# Designing a minibinder against MraZ

The target is the transcriptional regulator MraZ.

Target sequence: MDAKCRVSIPSDWRMEIGGGVLRLLVSHNEKLPCLKVLTVAEFEKMQHDINTDEDMSAAERRLMIGMLFERCTKTQINEQGKLSIPKALLEHPEVNTGEEIALCGRGNYFEILSLENHKQLTAVSTERMAALNEKLGIF

Starting binder sequence: GATLDITEISPEVKEFVANPEGRRLLAKFLREQYGSPLIGTYIISPESPEGVTRIILEVADAEKAKELIKKFVAENS

Structure prediction before any mutation:
Amino acid sequence: MDAKCRVSIPSDWRMEIGGGVLRLLVSHNEKLPCLKVLTVAEFEKMQHDINTDEDMSAAERRLMIGMLFERCTKTQINEQGKLSIPKALLEHPEVNTGEEIALCGRGNYFEILSLENHKQLTAVSTERMAALNEKLGIF
Amino acid sequence: GATLDITEISPEVKEFVANPEGRRLLAKFLREQYGSPLIGTYIISPESPEGVTRIILEVADAEKAKELIKKFVAENS
Repeated sequence: MDAKCRVSIPSDWRMEIGGGVLRLLVSHNEKLPCLKVLTVAEFEKMQHDINTDEDMSAAERRLMIGMLFERCTKTQINEQGKLSIPKALLEHPEVNTGEEIALCGRGNYFEILSLENHKQLTAVSTERMAALNEKLGIF
Repeated sequence: GATLDITEISPEVKEFVANPEGRRLLAKFLREQYGSPLIGTYIISPESPEGVTRIILEVADAEKAKELIKKFVAENS
């Protein structure tokens, strides 16, 4: 994270993301705090999943859509390949300027973690993945 | 599963991924193998122009993944 609260996005990821609006979402659903960076594809998928959820009423779906838009902050990757992040959004993932950070790919989105929180998450995820893989045999 | 740091596989792989185009080609190959556009973990330094210092994958078989990556790099160097 640089002194201007910007992070270089790897060029290979920039080509996959393409142009368009990215959305920052503070995530409390993880055991460790992170900042989610949603692509257009992932944001549209979240809206689709809410709108097609069979366990929610129409009123509940409308409320969830409103919350999704309210809790996301728009951003974009600039011409230098850097993503700007409002300083207030760095407190939750415990990210400081001038430090190395982890960008963790999640298929159609990525997460920003402090390097320390990434190390802890990797230890937990490795144990959980081993248990899941024993059942499924995919990895 | 295992953790594989791509930058530590071999000098040839390290040089290949030091180049942004090499990283793009390898990422595309891995995406095709695993069906996911954004994979792995990039460690980003604020002091490097490209920022990337390490590239980390979680894989079931580190030796198999290492050999696939070496082969791909050899074929695309």

All structures and outcomes here come from a structural model, so they are plausible but untested predictions.

## 1. Binder positions 36, 37 and 39

Three loop mutations, S to L at position 36, P to Q at position 37 and I to T at position 39, are together predicted to be harmful. In the starting design, P37 rests against target G107, S36 grazes the same residue, and I39 lightly touches target W13 and G105. The variant has no reliable pose, and no single mutation can be blamed. The starting design remains the parent sequence.

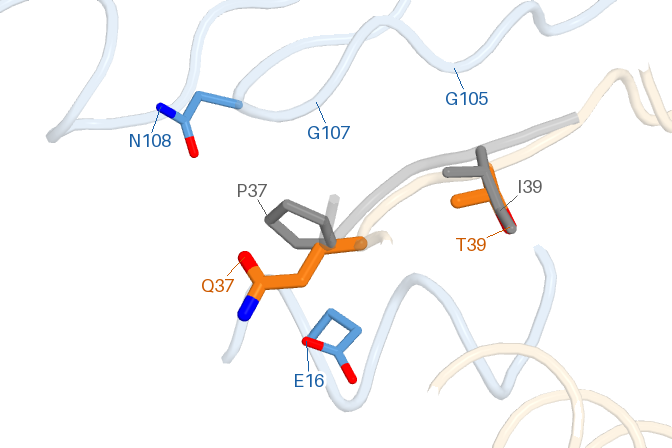
P to Q at position 37 and I to T at position 39 near target E16, G105, G107 and N108, with old side chains gray, new ones orange and target residues blue. Each close-up shows one of several predicted models, with close polar atoms joined by dashes; the description keeps to bonds found in a majority of the models.

## 2. Binder position 50

With E to M at position 50, the binder is predicted to bind more weakly. This loop glutamate only brushes target S8, yet the model cannot place the methionine variant with confidence. So faint a contact does not explain the loss. The mutation is dropped.

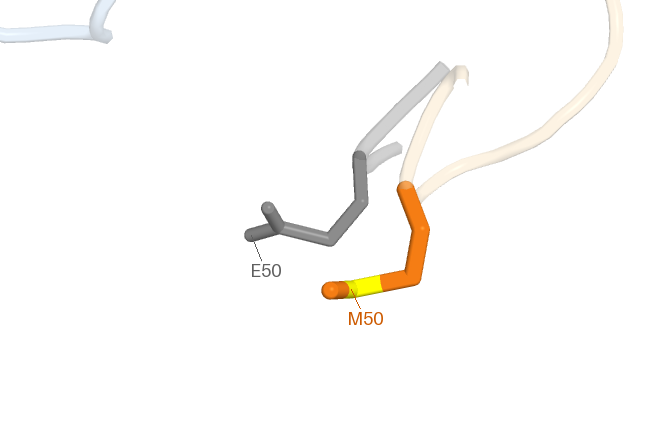
E to M at position 50, with no target residue near enough to draw.

## 3. Binder positions 1 and 46

Combining G to M at position 1 with P to V at position 46 gives a variant that is inferior by the score. Binder G1 has no lasting contact, whereas the loop residue P46 nestles against target M1, D2, G98 and E99. The variant's pose is uncertain. Losing the proline is the likelier cause, though this pair cannot establish that, and neither mutation is kept.

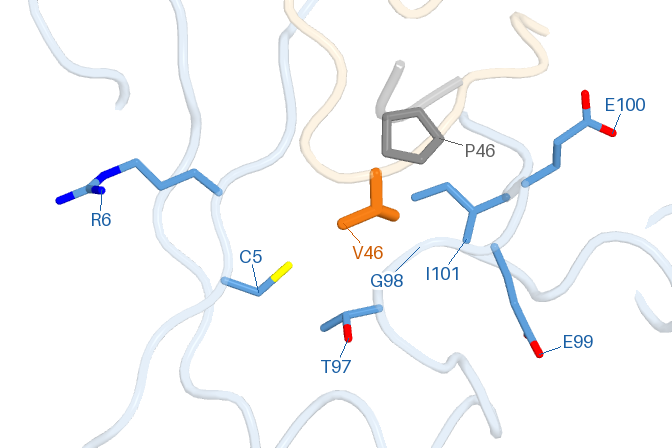
P to V at position 46, with target C5, R6, T97, G98, E99, E100 and I101.

## 4. Binder position 47

E to D at position 47 is predicted to be harmless, with no real gain either. Neither acid holds a contact with the target, so shortening this loop side chain while preserving its charge appears to matter little. The parent sequence keeps E47.

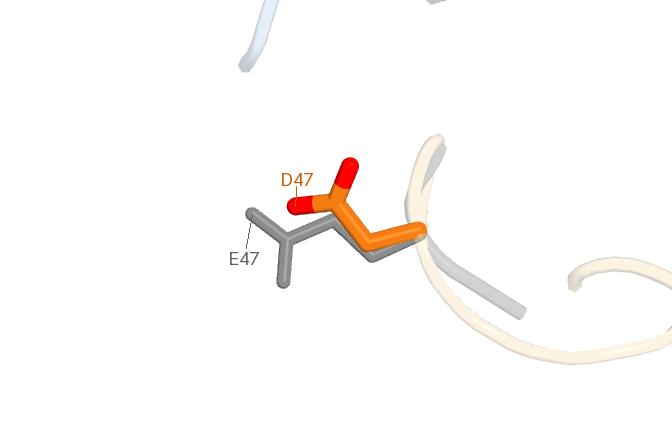
E to D at position 47, with no target residue within drawing range.

## 5. Binder positions 1 and 50

This variant carries G to A at position 1 and E to K at position 50, and it is predicted to bind more weakly. The parent residues offer only the light touch of E50 on target S8, but the variant lacks a dependable pose. As in variant 2, the acid at position 50 is gone, which hints at a role the contacts do not show. The alanine may also contribute, and both mutations are discarded.

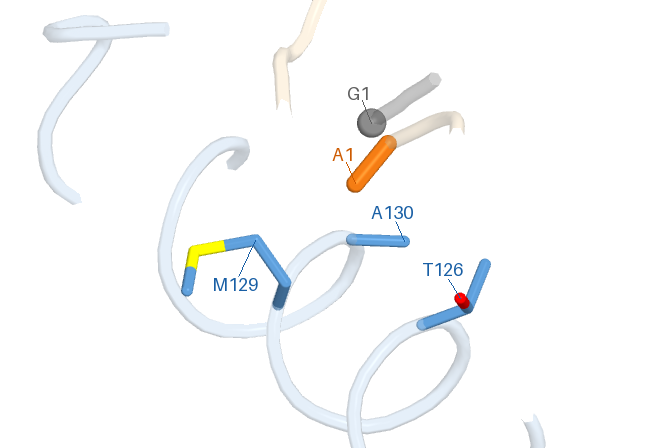
G to A at position 1, with target T126, M129 and A130.

## 6. Binder positions 20 and 40

P to K at position 20 and G to V at position 40 are predicted to be very helpful as a pair. In the second helix, K20 packs against target S11, which the proline only skimmed. V40 preserves the glycine's backbone hydrogen bond to target G105. Next door, binder T41 gains packing on target A102 and a hydrogen bond to H118, while binder R31, P37 and L38 lose some packing.

Valine favors an extended backbone and may steady the approach to the binder's second strand, which pairs with the target. Neither mutation is tested alone, however, so the credit is shared. This variant becomes the parent sequence.

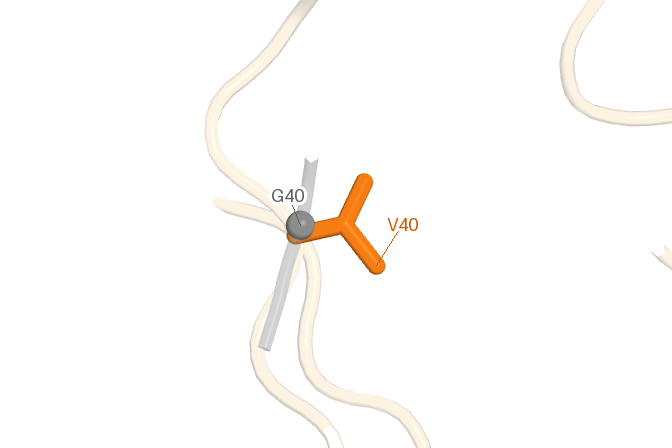
G to V at position 40, with no target residue close enough to appear.

## 7. Binder position 46

P to K at position 46 is predicted to be harmful. The proline fits against target M1, D2, G98 and E99, whereas the lysine makes only glancing contact with the first three. A positive charge might seem suited to these acidic neighbors, but the compact, rigid ring appears to be worth more. P46 stays.

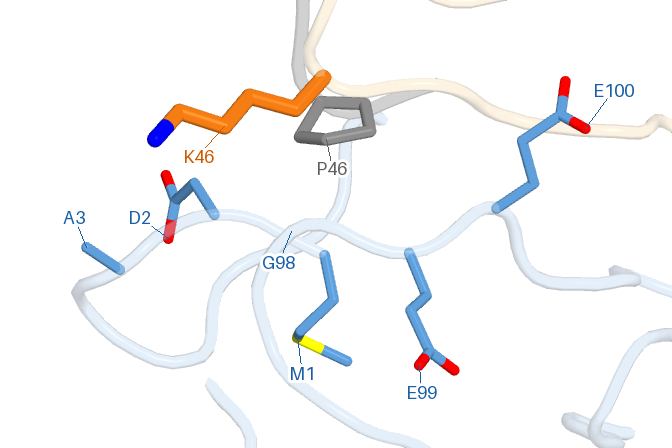
P to K at position 46, with target M1, D2, A3, G98, E99 and E100.

## 8. Binder positions 40 and 42

The variant with V to I at position 40 and Y to K at position 42 is predicted to bind far more weakly. In the parent sequence, V40 bonds to the backbone of target G105. Y42, on the second strand, packs against target P10 and W13, hydrogen-bonds to D12 and pairs with the backbone of L103. No trustworthy pose emerges for the variant. Replacing the aromatic ring with a flexible, charged chain is probably the greater disruption, although the isoleucine is not tested separately. Both mutations are rejected.

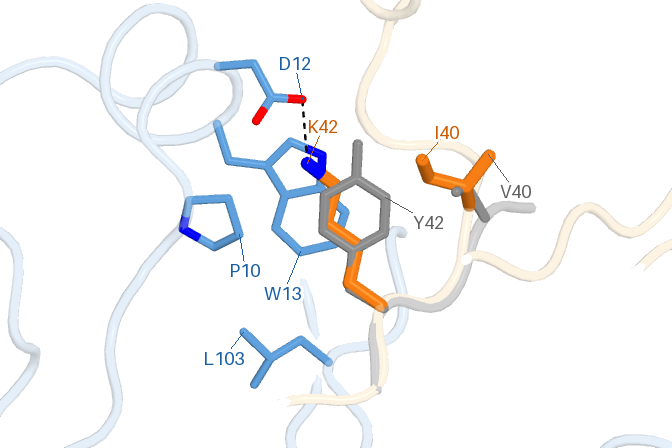
Y to K at position 42 and V to I at position 40, with target P10, D12, W13 and L103.

## 9. Binder positions 2, 23 and 45

A to Q at position 2, R to Y at position 23 and S to H at position 45 together prove far inferior by the score. Binder A2 has no stable contact, but the helical R23 forms a salt bridge with target D12, and the loop residue S45 sits against target E100. Tyrosine cannot replace the charge pair, and histidine may crowd the space that serine occupies. Without a credible pose, these remain guesses. The parent sequence is unchanged.

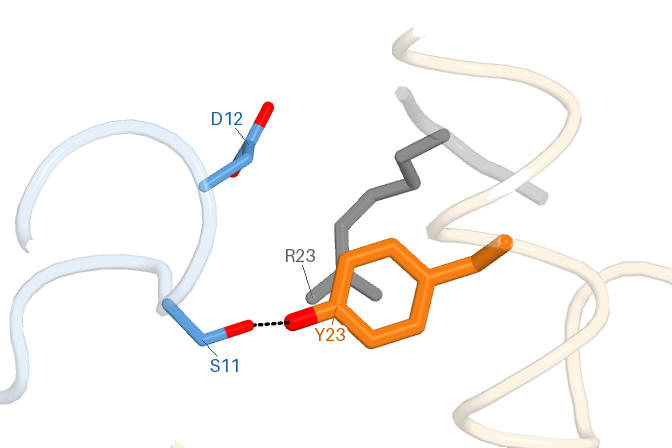
R to Y at position 23, with target S11 and D12.

## 10. Binder position 31

After R to T at position 31, the binder is predicted to bind more tightly. The arginine, in the second helix, forms a salt bridge with target E16, and the threonine has no consistent contact. Meanwhile, binder K20 gains packing on target D12 and M15. The helix may settle differently, suggesting that this salt bridge is dispensable here. T31 enters the parent sequence.

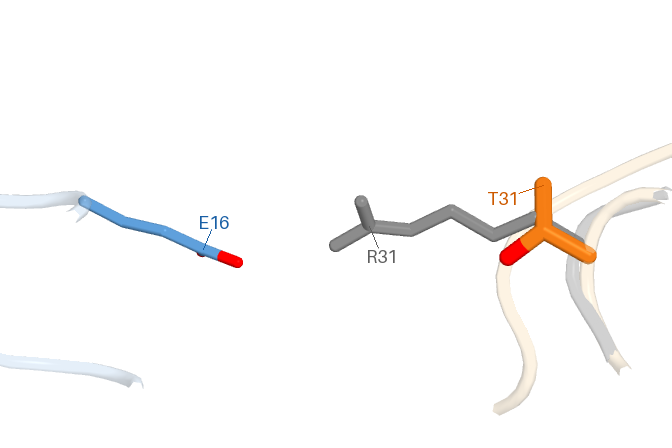
R to T at position 31, with target E16.

## 11. Binder positions 1, 31 and 38

G to M at position 1, T to R at position 31 and L to M at position 38 are jointly predicted to be helpful. L38 has no persistent contact in the parent sequence. M38 packs against target W13, E16, I17, G107, Y109 and F110, and its backbone hydrogen-bonds to R106 and G107. Methionine's flexible, unbranched chain plausibly fits this largely hydrophobic pocket better than leucine does.

Binder M1 packs on target M129, where the glycine only grazed T126, and R31 restores the salt bridge to target E16. Binder A27 gains contact with target D12, and S36 bonds to the backbone of target G107. Binder K20 loses its packing and now lies near the like charge of target R14. The largest contact change is at M38, but its share of the gain is not isolated. All three mutations carry forward.

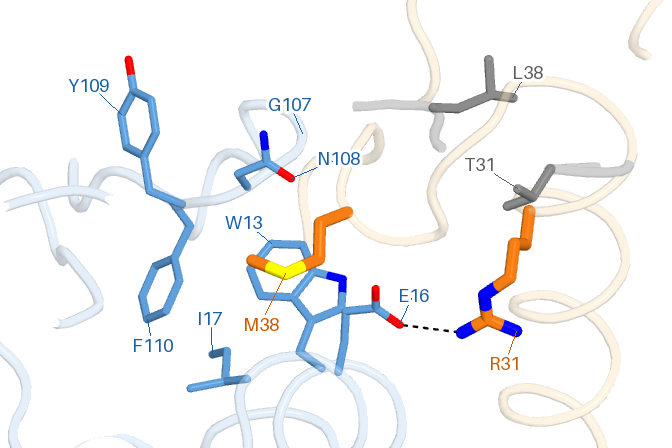
L to M at position 38 and T to R at position 31, with the old binder overlaid on the new pose beside target W13, E16, I17, G107, N108, Y109 and F110.

## 12. Binder position 42

Y to V at position 42 is predicted to be very harmful. Valine keeps the backbone pairing with target L103 and packs on P10, W13 and L103, but it cannot make the tyrosine's hydrogen bond to target D12. Binder A27 and S36 also lose their contacts. A small hydrophobic residue seems insufficient where tyrosine supplies both a broad ring and a hydroxyl. Y42 is retained.

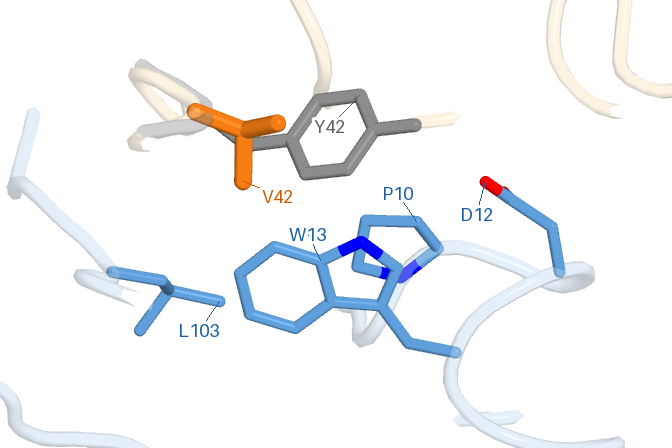
Y to V at position 42, with target P10, D12, W13 and L103.

## 13. Binder positions 37, 40 and 46

With P to L at position 37, V to D at position 40 and P to E at position 46, the binder is expected to bind much more weakly. In the parent sequence, P37 packs on target E16 and its backbone hydrogen-bonds to target W13, while V40 and P46 hold the two ends of the paired strand. The variant cannot be placed reliably. It loses two rigid prolines and may bring an acid close to target D2 and E99, but these effects cannot be separated. None of the mutations is kept.

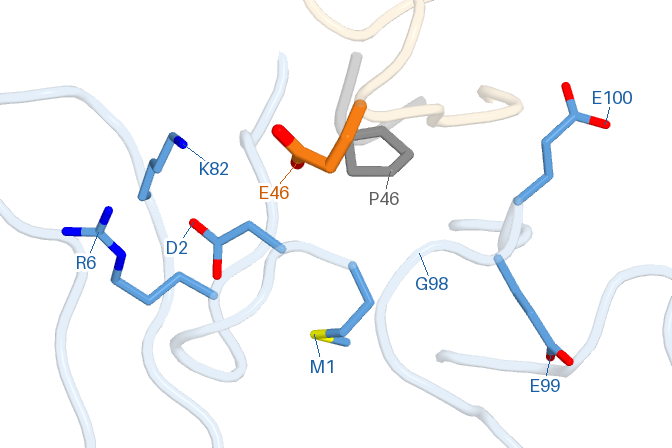
P to E at position 46, with target M1, D2, R6, K82, G98, E99 and E100.

## 14. Binder position 37

P to N at position 37 is inferior by the score. Asparagine keeps neither of the proline's contacts with target W13 and E16. The loss spreads along the loop: binder M38 stops packing on those same residues, and S36 loses its bond to target G107. New contacts from binder T41 to target H118 and from I44 to target S8 do not compensate. The proline probably shapes the loop that seats M38, and it stays.

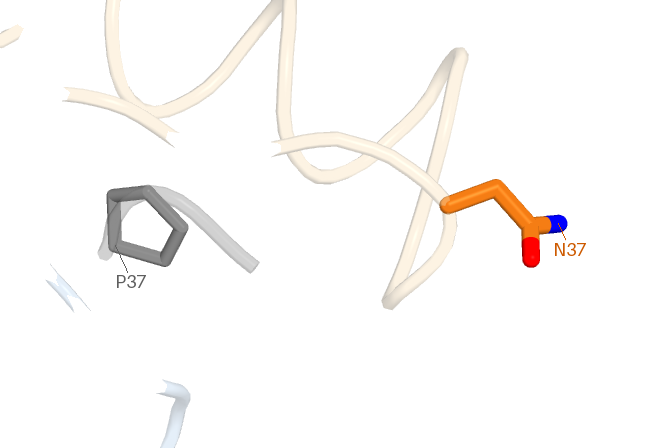
P to N at position 37, with the old binder overlaid on the new pose and no target residue near enough to draw.

## 15. Binder positions 31 and 42

Together, R to Y at position 31 and Y to H at position 42 are predicted to weaken binding. Y31 gives up the salt bridge to target E16 and finds no other partner. H42 keeps the packing on target P10 and W13 and the backbone bond to L103, but loses the hydrogen bond to D12. Variants 10 and 12 make position 42 the stronger suspect, without proving it. The parent sequence stands.

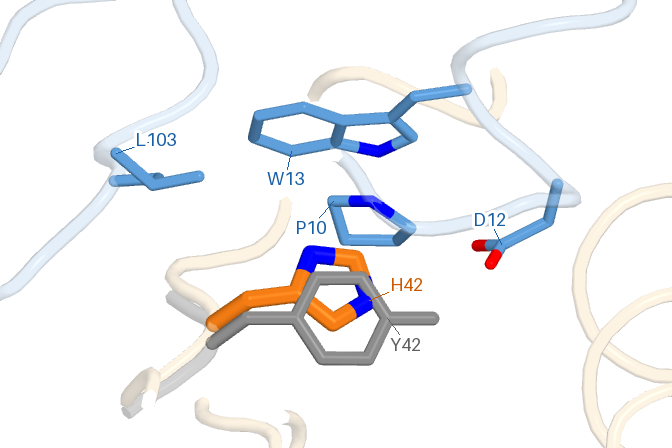
Y to H at position 42, with target P10, D12, W13 and L103.

## 16. Binder position 37

P to E at position 37 is predicted to be harmful. Glutamate loses the proline's contacts with target W13 and E16, and binder S36 and M38 loosen just as they do with asparagine. Because a neutral and an acidic residue give the same pattern, loss of the proline's shape is a better explanation than charge repulsion. The mutation is not adopted.

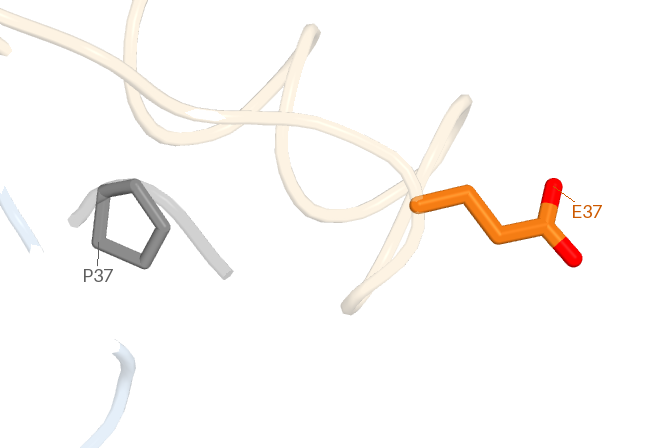
P to E at position 37, with the old binder overlaid on the new pose and no target residue within drawing range.

## 17. Binder positions 49 and 58

P to A at position 49 and E to D at position 58 leave predicted binding about the same. The backbone of A49 hydrogen-bonds to target S8, which the proline only brushed. On the third strand, the shorter D58 merely skims target T122, losing the glutamate's hydrogen bond. These changes may cancel, or both may be minor. The parent sequence is kept.

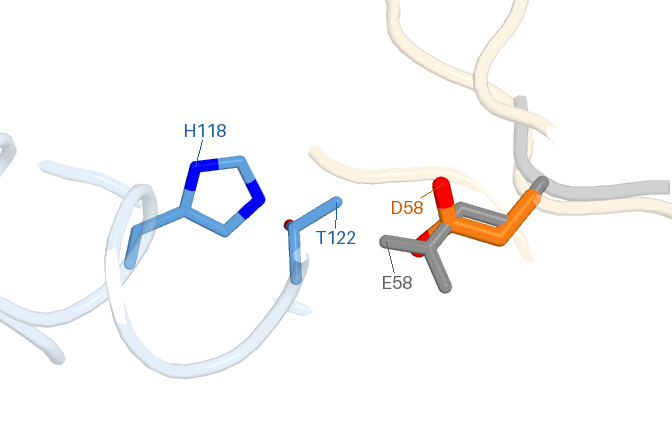
E to D at position 58, with target H118 and T122.

## What the predictions favor against MraZ

The best design is variant 11, which has a confidently modelled interface and is predicted to bind far more tightly than the starting design. It differs from the start at four residues: M1, K20, M38 and V40.

Final binder sequence: MATLDITEISPEVKEFVANKEGRRLLAKFLREQYGSPMIVTYIISPESPEGVTRIILEVADAEKAKELIKKFVAENS

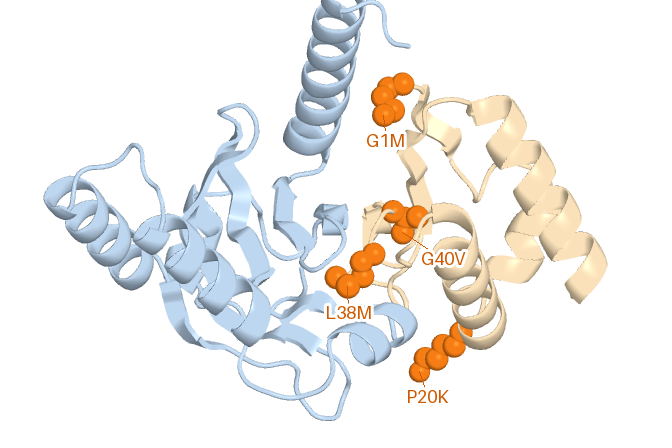
The final complex, with the target pale blue, the binder pale orange and side chains that differ from the start shown as orange spheres.

The predictions favor an extended binder segment whose backbone at positions 40, 42 and 44 pairs with target G105, L103 and I101. Tyrosine is preferred at position 42, combining a ring for target P10 and W13 with a hydrogen bond to D12. Around it, binder T41 covers target A102, C104 and H118, and the hydrophobic I43 and I44 pack on target A102, L115, V7 and P10. These three residues are not varied, so their support comes from contacts alone.

On one side of this strand, the model favors proline at position 37 followed by methionine in the pocket formed by target W13, I17, Y109 and F110. On the other, it favors proline at position 46 against target M1, D2, G98 and E99. Binder M1, K20, M38 and V40 all arrive in combinations, so their individual value is uncertain. The salt bridge from position 31 appears optional, and positions 47, 49 and 58 tolerate the modest changes tried.

The predictions argue against replacing Y42 with a smaller or charged residue, exchanging P37 or P46 for a flexible polar one, or removing the acid at position 50, whose role remains unexplained.